Interviewer: What surface does the binder cover on this target, a DUF1854 domain-containing protein from Cohnella?

The target sequence is: MSTIVNLSGTIAEDEGTHDWLSINPSQIRFTKSEGGLLQAAWQGMRGTVTVRRLFPITRGDSYIAIADPEGNEWGILLSNVGLDELSRAALSSELRVSPYLPLIEGISSIRRRFNHYVWVVDTDYGQLHMITGPIYEITTNLLNGSRVITDLDDQKYLLPPDNELDKLSRKWIGKFL

The starting design, a 64-residue minibinder, is: SEMEELLEMLKDVMSPEAYNRVKRLVEKYEKKADKGDDEGSEDLEALMEQMKEYLELYRVLNKQ

The predicted pose of the binder on its target:
């Protein structure tokens, strides 16, 4: 363990001996203060932190930079796997700022209503109803097999590759795609 | 190389602070992979996939 403290405007990382880039998720705890501030405890440090995704568009719970309010870096959390449940909840709540790009985890139904389609989907933001035009017009394929779905309000949603969806969801997609 | 191309594209679509951290992660994992560390190679592949996903999504979301 390194106790090297970044002093006086130096980036938190030590060039010589220890890699402060990686934070072990089993060694850090997150909570929310009564005022809604994200608090963390790691390697004897504790206090208010700021968190930021290195890849903010990709809705991931990975590659999260953690720093104190003065900008001194603690490091990068590579994954939320290993965080206790309360810590994961606190962190996820803080990371919901932007952009809003719900991940579709399952499709309960897709039904046609006149010239629109109403989707009932389960997402990482809870169950949502999407109203879209014709499905072949509102999907953009990504190289990894995911698709971006655009609803009538130009809100975007991420649909994982077919092999990451349950059987019911694939059935709904197969009916309309 | 493919990694050099990805880093160049990322530089244009993320903050300098985020870019520098990604670059440092790439360097760390490349060092590990060069030493034959399978974990380093796996971490490098995972990071490359994340970079590709981000770049593709950035293009789609900013296409409007």

Designer: It covers a largely hydrophobic stretch of loops and strands. Binder helix 2 lies against target L21, L54 and I76, while helix 3 runs from target Y63 over the F55–T58 loop to L142 and V148. All structures and binding effects here are computed, and none are measured.

Interviewer: Each design is compared with the baseline, the best so far. Briefly, what does R24F do to binding?

Designer: Essentially nothing, by prediction, so the baseline stays. This helix 2 position trades contact with target L21 for neighbouring W20, and binder L25 also loses L21. The new aromatic contact may just offset those losses.

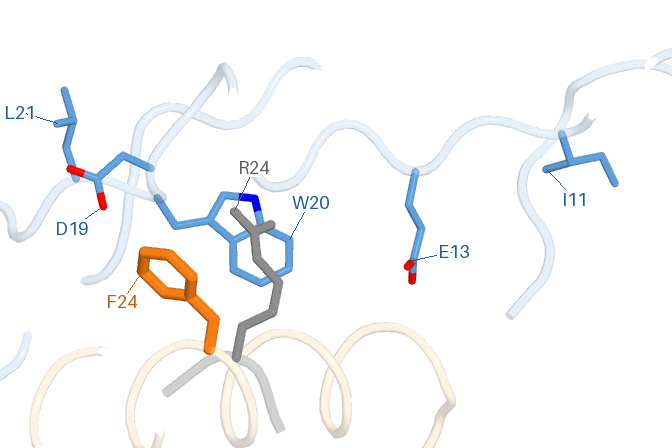
R24F near target W20 and L21, with the old side chain gray, the new one orange and target residues blue. Here and below, any dashes link polar atoms that lie close in one sampled model; some don't hold up in repeat predictions, and the text doesn't count them.

Interviewer: Weaker or stronger: the binder with D43Y, M51W, Y54H and E56V?

Designer: Much weaker in the prediction, with no reliable placement on the target. In the baseline, binder M51 and Y54 both lean on target F55, and E56 hydrogen-bonds to the backbone of target L143. Disturbing these could be costly, but I can't single out one mutation.

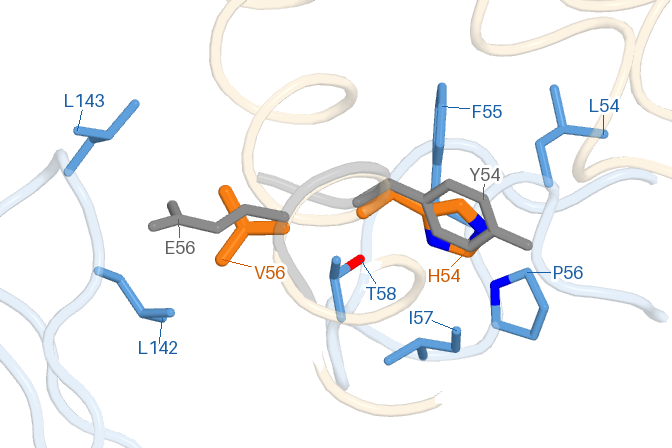
Y54H and E56V overlaid on the baseline pose, near target F55, I57 and L143.

Interviewer: If V60F were the only difference from the baseline, would binding remain the same?

Designer: No, it is predicted to decrease. The valine, late in helix 3, sits against target T140 and V148. Phenylalanine finds no lasting contact, and binder E56 loses target L142. The ring seems too bulky for this site.

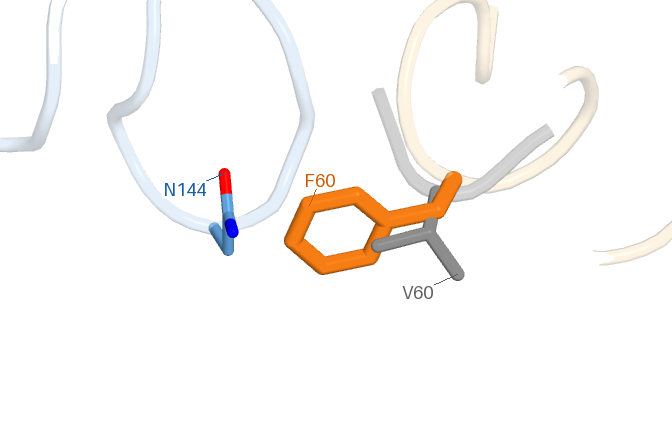
V60F near target N144, with the old binder overlaid on the new pose.

Interviewer: Is the variant with R24Y, D43A, Q50L and L61I a weaker or stronger partner?

Designer: Apparently neither, as modelled, and it isn't kept. Binder Y24 moves to target W20, I61 keeps the leucine's contacts, and L50 stays beside target F55 and Y63 but cannot hydrogen-bond to T58. A salt bridge forms between binder E17 and target R52, while another breaks between binder K28 and target D19. Gains and losses may cancel.

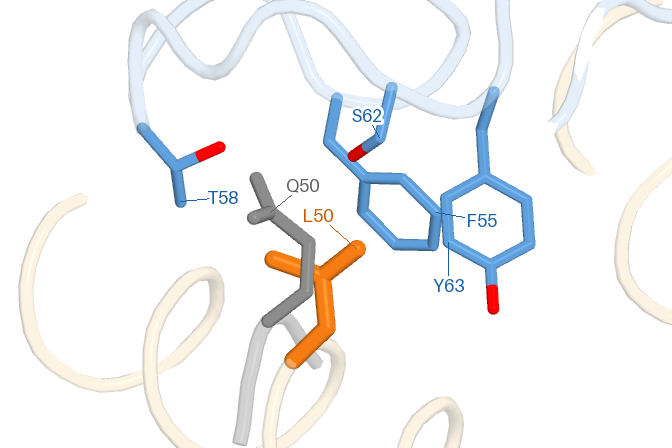
Q50L beside target F55, T58 and Y63.

Interviewer: True or false: with A18P, Y29R, E53I and Y54R, the binder no longer binds as well as the baseline.

Designer: True, it is predicted to bind far less well, and no convincing complex emerges. Binder Y54 ordinarily lies along the target loop from F55 to T58, a mostly nonpolar surface ill suited to arginine. Proline could also disturb helix 2, so the cause is uncertain.

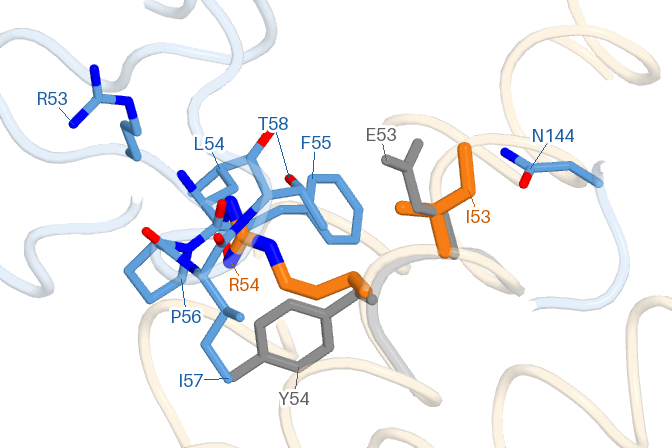
Y54R and E53I overlaid on the baseline pose, along target F55, P56, I57 and T58.

Interviewer: With K28V, Y54W, E56R and L57Y, does the binder become less sticky toward the target?

Designer: Yes, much less by prediction, and its position can't be pinned down. Valine cannot make binder K28's salt bridge to target D19. Larger rings at binder positions 54 and 57 might also crowd target I57 and T58, though these effects aren't separated.

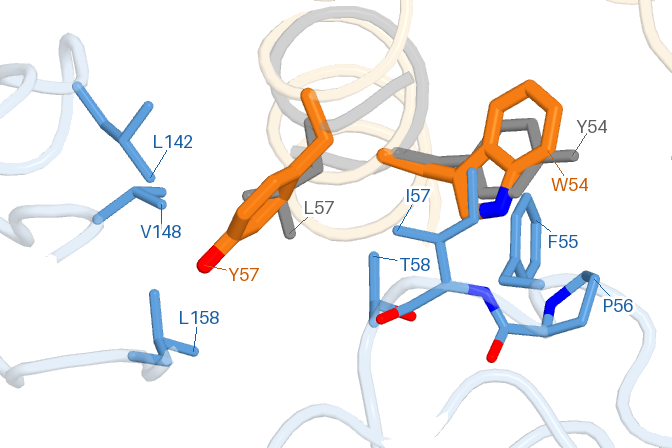
Y54W and L57Y overlaid on the baseline pose, near target I57, T58 and L142.

Interviewer: Briefly, what about L47N?

Designer: It severely impairs predicted binding, leaving no dependable pose. This helix 3 leucine rests against the rings of target F55 and Y63. Asparagine is similar in size but polar, so I infer that this spot needs a well-fitting hydrophobic side chain.

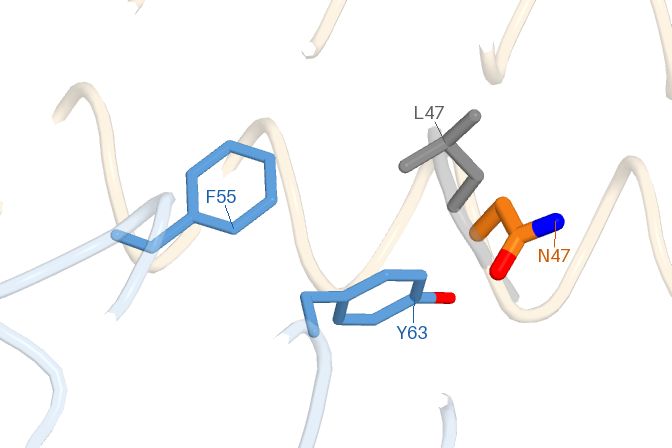
L47N overlaid on the baseline pose, beside target F55 and Y63.

Interviewer: Weaker or stronger with L25E, L47K, V60Q and L61V?

Designer: Far weaker, the prediction says, with no credible binding arrangement. Binder L25 normally nestles among target L21, Y63, I76 and L78. Putting charges there and at binder position 47 probably spoils hydrophobic packing, although the mutations at the end of helix 3 may contribute.

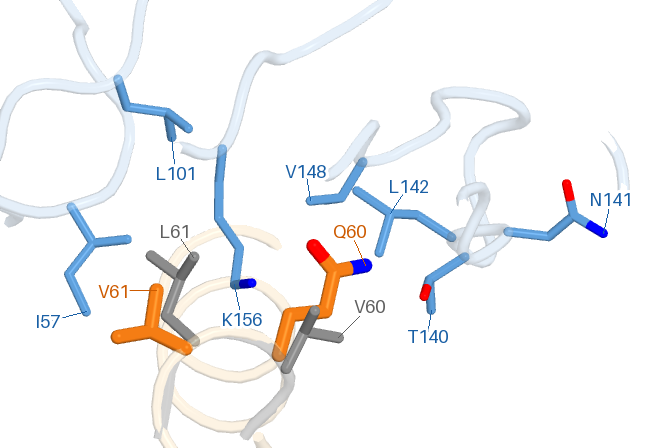
L61V and V60Q overlaid on the baseline pose, near target L101, T140, V148 and K156.

Interviewer: If M14E, L25Q, D43E and L57W were the only differences, would binding hold steady?

Designer: No, it is expected to fall sharply, and the modelled placement is unreliable. Binder M14, in a loop, touches target F55 in the baseline. Both it and L25 become polar, while position 57 gains considerable bulk beside target I57 and L142. Any of these could be responsible.

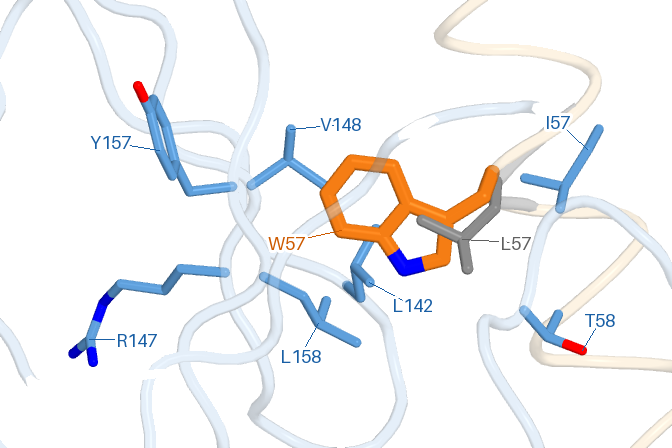
L57W overlaid on the baseline pose, near target I57, T58 and L142.

Interviewer: Is the E56Q variant a weaker or stronger partner?

Designer: Neither, going by the prediction, so E56 stays. Glutamine preserves the contacts with target L142 and L143, including the backbone hydrogen bond, which suggests the negative charge is dispensable. Binder E17 also pairs with target R52, without evident benefit.

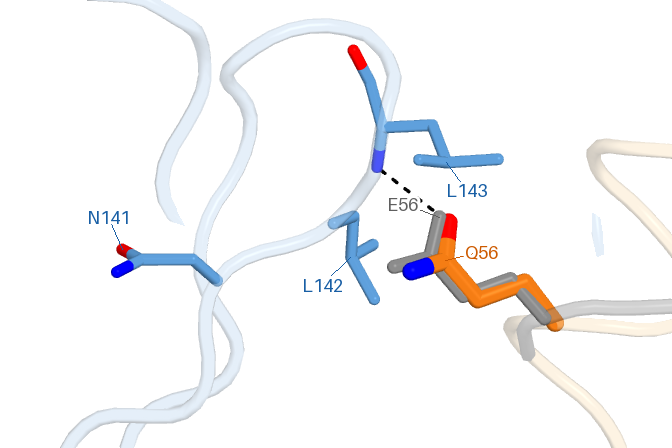
E56Q beside target L142 and L143.

Interviewer: True or false: L57Q makes the binder bind less well.

Designer: True, predicted binding is plainly weaker. The leucine bridges target I57, T58 and L142, whereas glutamine retains only T58. The binder shifts, its Y58 reaching target Q127 and L128 while its E56 loses target L142 and L143. The leucine's nonpolar fit appears to hold this part of helix 3 in place.

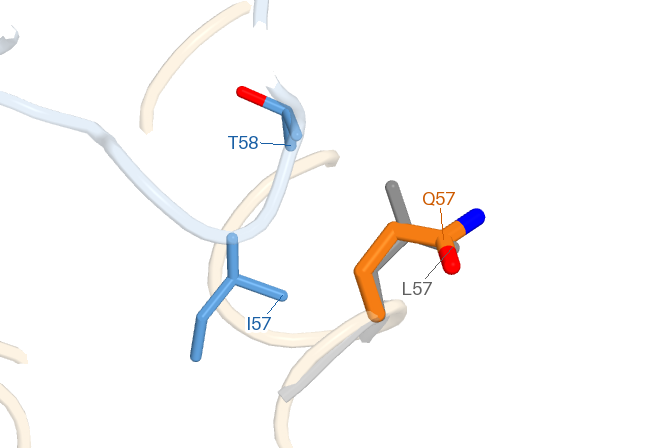
L57Q near target I57 and T58, with the old binder overlaid on the new pose.

Interviewer: Do E17K, L47Y, E49D and L61D make it less sticky?

Designer: Yes, far less in the model, which settles on no trustworthy complex. Aspartate removes binder L61's hydrophobic contact with target L101, tyrosine enlarges the sensitive position 47, and binder K17 would bring positive charge near target R52. Their individual costs are unknown.

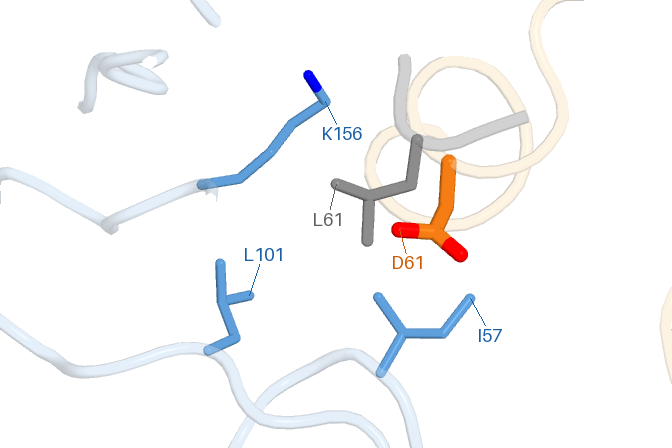
L61D overlaid on the baseline pose, near target I57, L101 and K156.

Interviewer: Briefly, how do R21L, E49R, E53A and L61R affect binding?

Designer: They impair it, by prediction. Leucine at binder position 21 keeps target L54 and I76 and removes a like charge near R52, but gives up A65 and the salt bridge to E73. Binder A53 loses target T58, R61 leaves target L101 and K156, and V60 loses target T140. The cost may be spread over both helices.

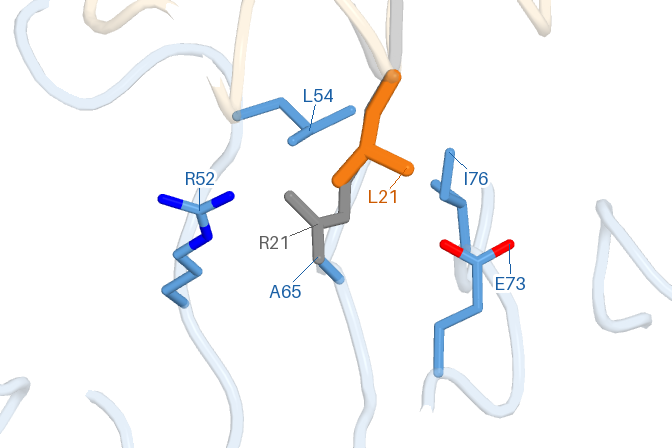
R21L near target R52, L54, E73 and I76, with the old binder overlaid on the new pose.

Interviewer: Weaker or stronger with L10W, R24L, L57I and Y58M?

Designer: Much weaker, as computed. Binder W10 in helix 1 settles against target F55, but binder M14 and V22 lose that ring, perhaps displaced by it. Binder I57 and M58 only graze the target. Hydrophobicity without the matching shape seems insufficient, though no mutation is isolated.

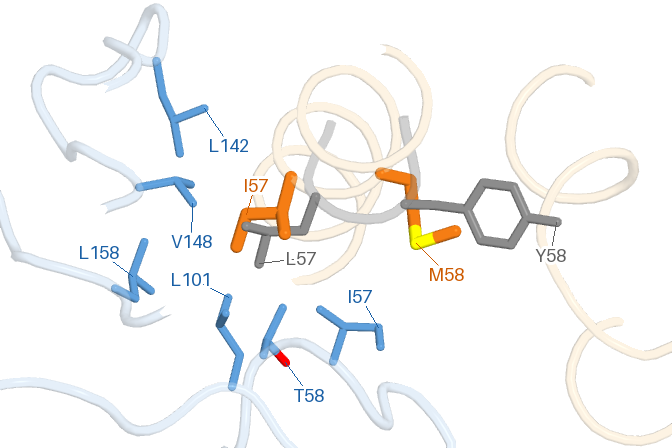
L57I and Y58M near target I57, T58 and L142.

Interviewer: If Q50K were the only difference, would binding remain the same?

Designer: No, it is predicted to increase, and this becomes the baseline. Like glutamine, lysine lies against target F55 and Y63 and hydrogen-bonds to T58. It also bonds to the backbone of target R59, as binder E53 now does, although binder Y58 loses target I57. The longer chain probably lets it cover the rings and still reach that backbone.

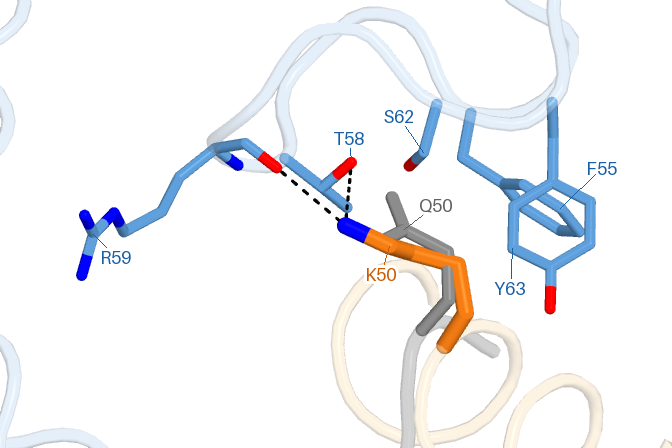
Q50K among target F55, T58, R59 and Y63.

Interviewer: On that baseline, is the L57W variant a weaker or stronger partner?

Designer: Far weaker, it appears from the prediction. Tryptophan keeps the leucine's contacts and adds target L101 and L158. Elsewhere, binder L10 loses target F55, L47 loses its backbone hydrogen bond to target Y63, and K50 no longer nestles against target T58. The large ring may unseat the helix, but the contacts don't fully explain so large a drop.

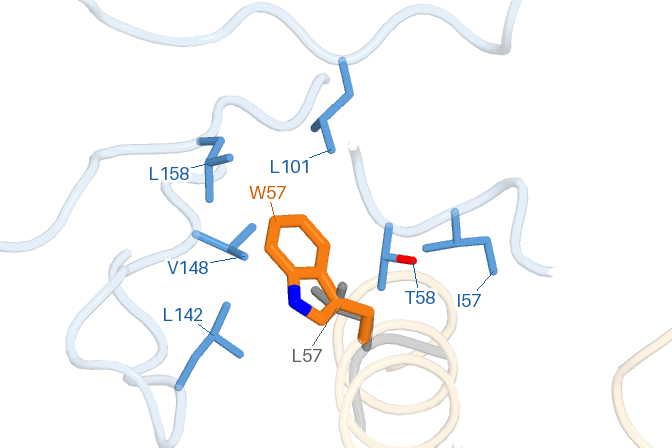
L57W among target I57, L101, L142 and L158.

Interviewer: True or false: with R24W, L47V, K50N and L61A, it binds less well than the baseline.

Designer: True, far less well by prediction, with no well-defined pose. The side chains at binder positions 47, 50 and 61 all shrink, plausibly pulling back from target F55, Y63, R59 and I57. Tryptophan also can't keep the salt bridge that binder R24 makes with target E73 in this baseline. The blame can't be apportioned.

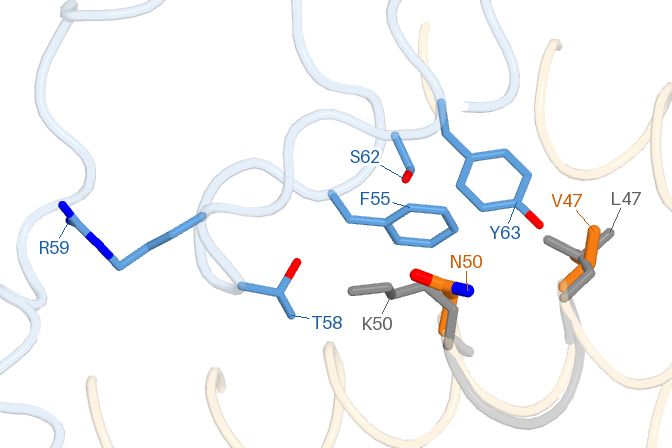
K50N and L47V near target F55, T58, R59 and Y63.

Interviewer: With A18N, K28R, Y29F and D43Q, does the binder become less sticky?

Designer: No, it is predicted to become stickier, and all four are kept. Binder N18 meets target L54 and hydrogen-bonds to the backbone of R53, where alanine hardly reached. Binder R28 trades lysine's hydrogen bond to target S22 for a salt bridge with D19 and contact with L21. Binder F29 settles onto target L78, while Q43 remains peripheral. Binder L10 loses target F55, and E53 its bond to target R59. Helix 2 seems better seated, but the credit belongs to the group.

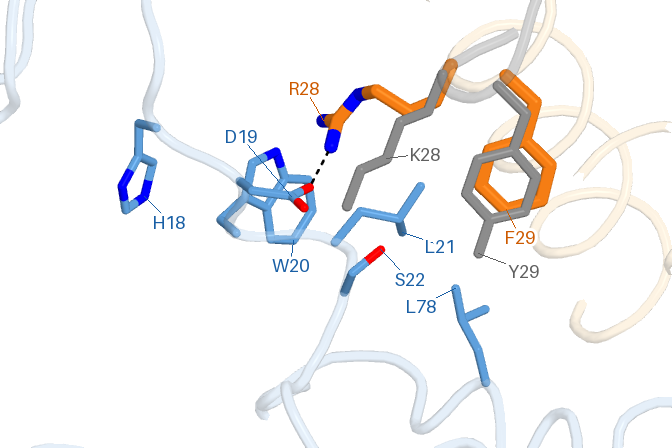
K28R and Y29F near target D19, L21, S22 and L78.

Interviewer: Which design is best overall?

Designer: That one, carrying A18N, K28R, Y29F, D43Q and Q50K. It is predicted to bind far better than the start, with a confidently modelled interface.

Its sequence is: SEMEELLEMLKDVMSPENYNRVKRLVERFEKKADKGDDEGSEQLEALMEKMKEYLELYRVLNKQ

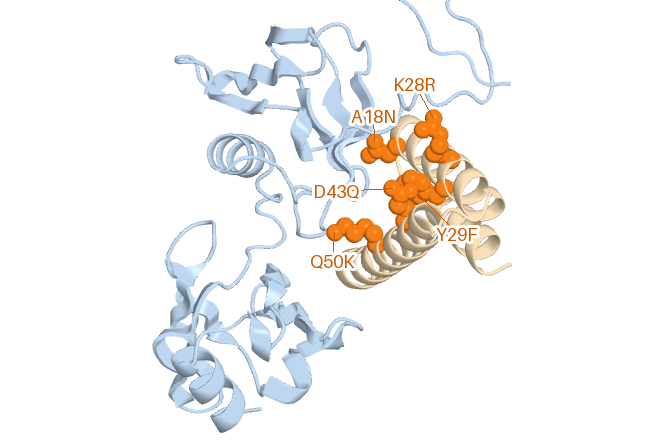
The final complex, with the target pale blue, the binder pale orange and side chains that differ from the start as orange spheres.

Interviewer: What does this target want from a binder?

Designer: The predictions favor closely fitted hydrophobic side chains. Binder M14, V22, L47, M51 and Y54 surround target F55, while binder L25 and F29 cover the patch around target L78. Further along, binder L57, V60 and L61 meet target I57, L142, V148 and L101. Single mutations give the clearest support for leucine at binder positions 47 and 57 and a small side chain like valine at 60. The case for the others rests on contacts and grouped mutations.

Around this core, the predictions favor polar side chains that reach the target's backbone or charges: lysine at binder position 50, glutamate or glutamine at 56 and, less certainly, N18, R21 and R28. Binder position 24 tolerates an aromatic ring without gain. Avoid polar replacements at 47 and 57, and bulky rings at 57 and 60, even where a ring would touch more of the target.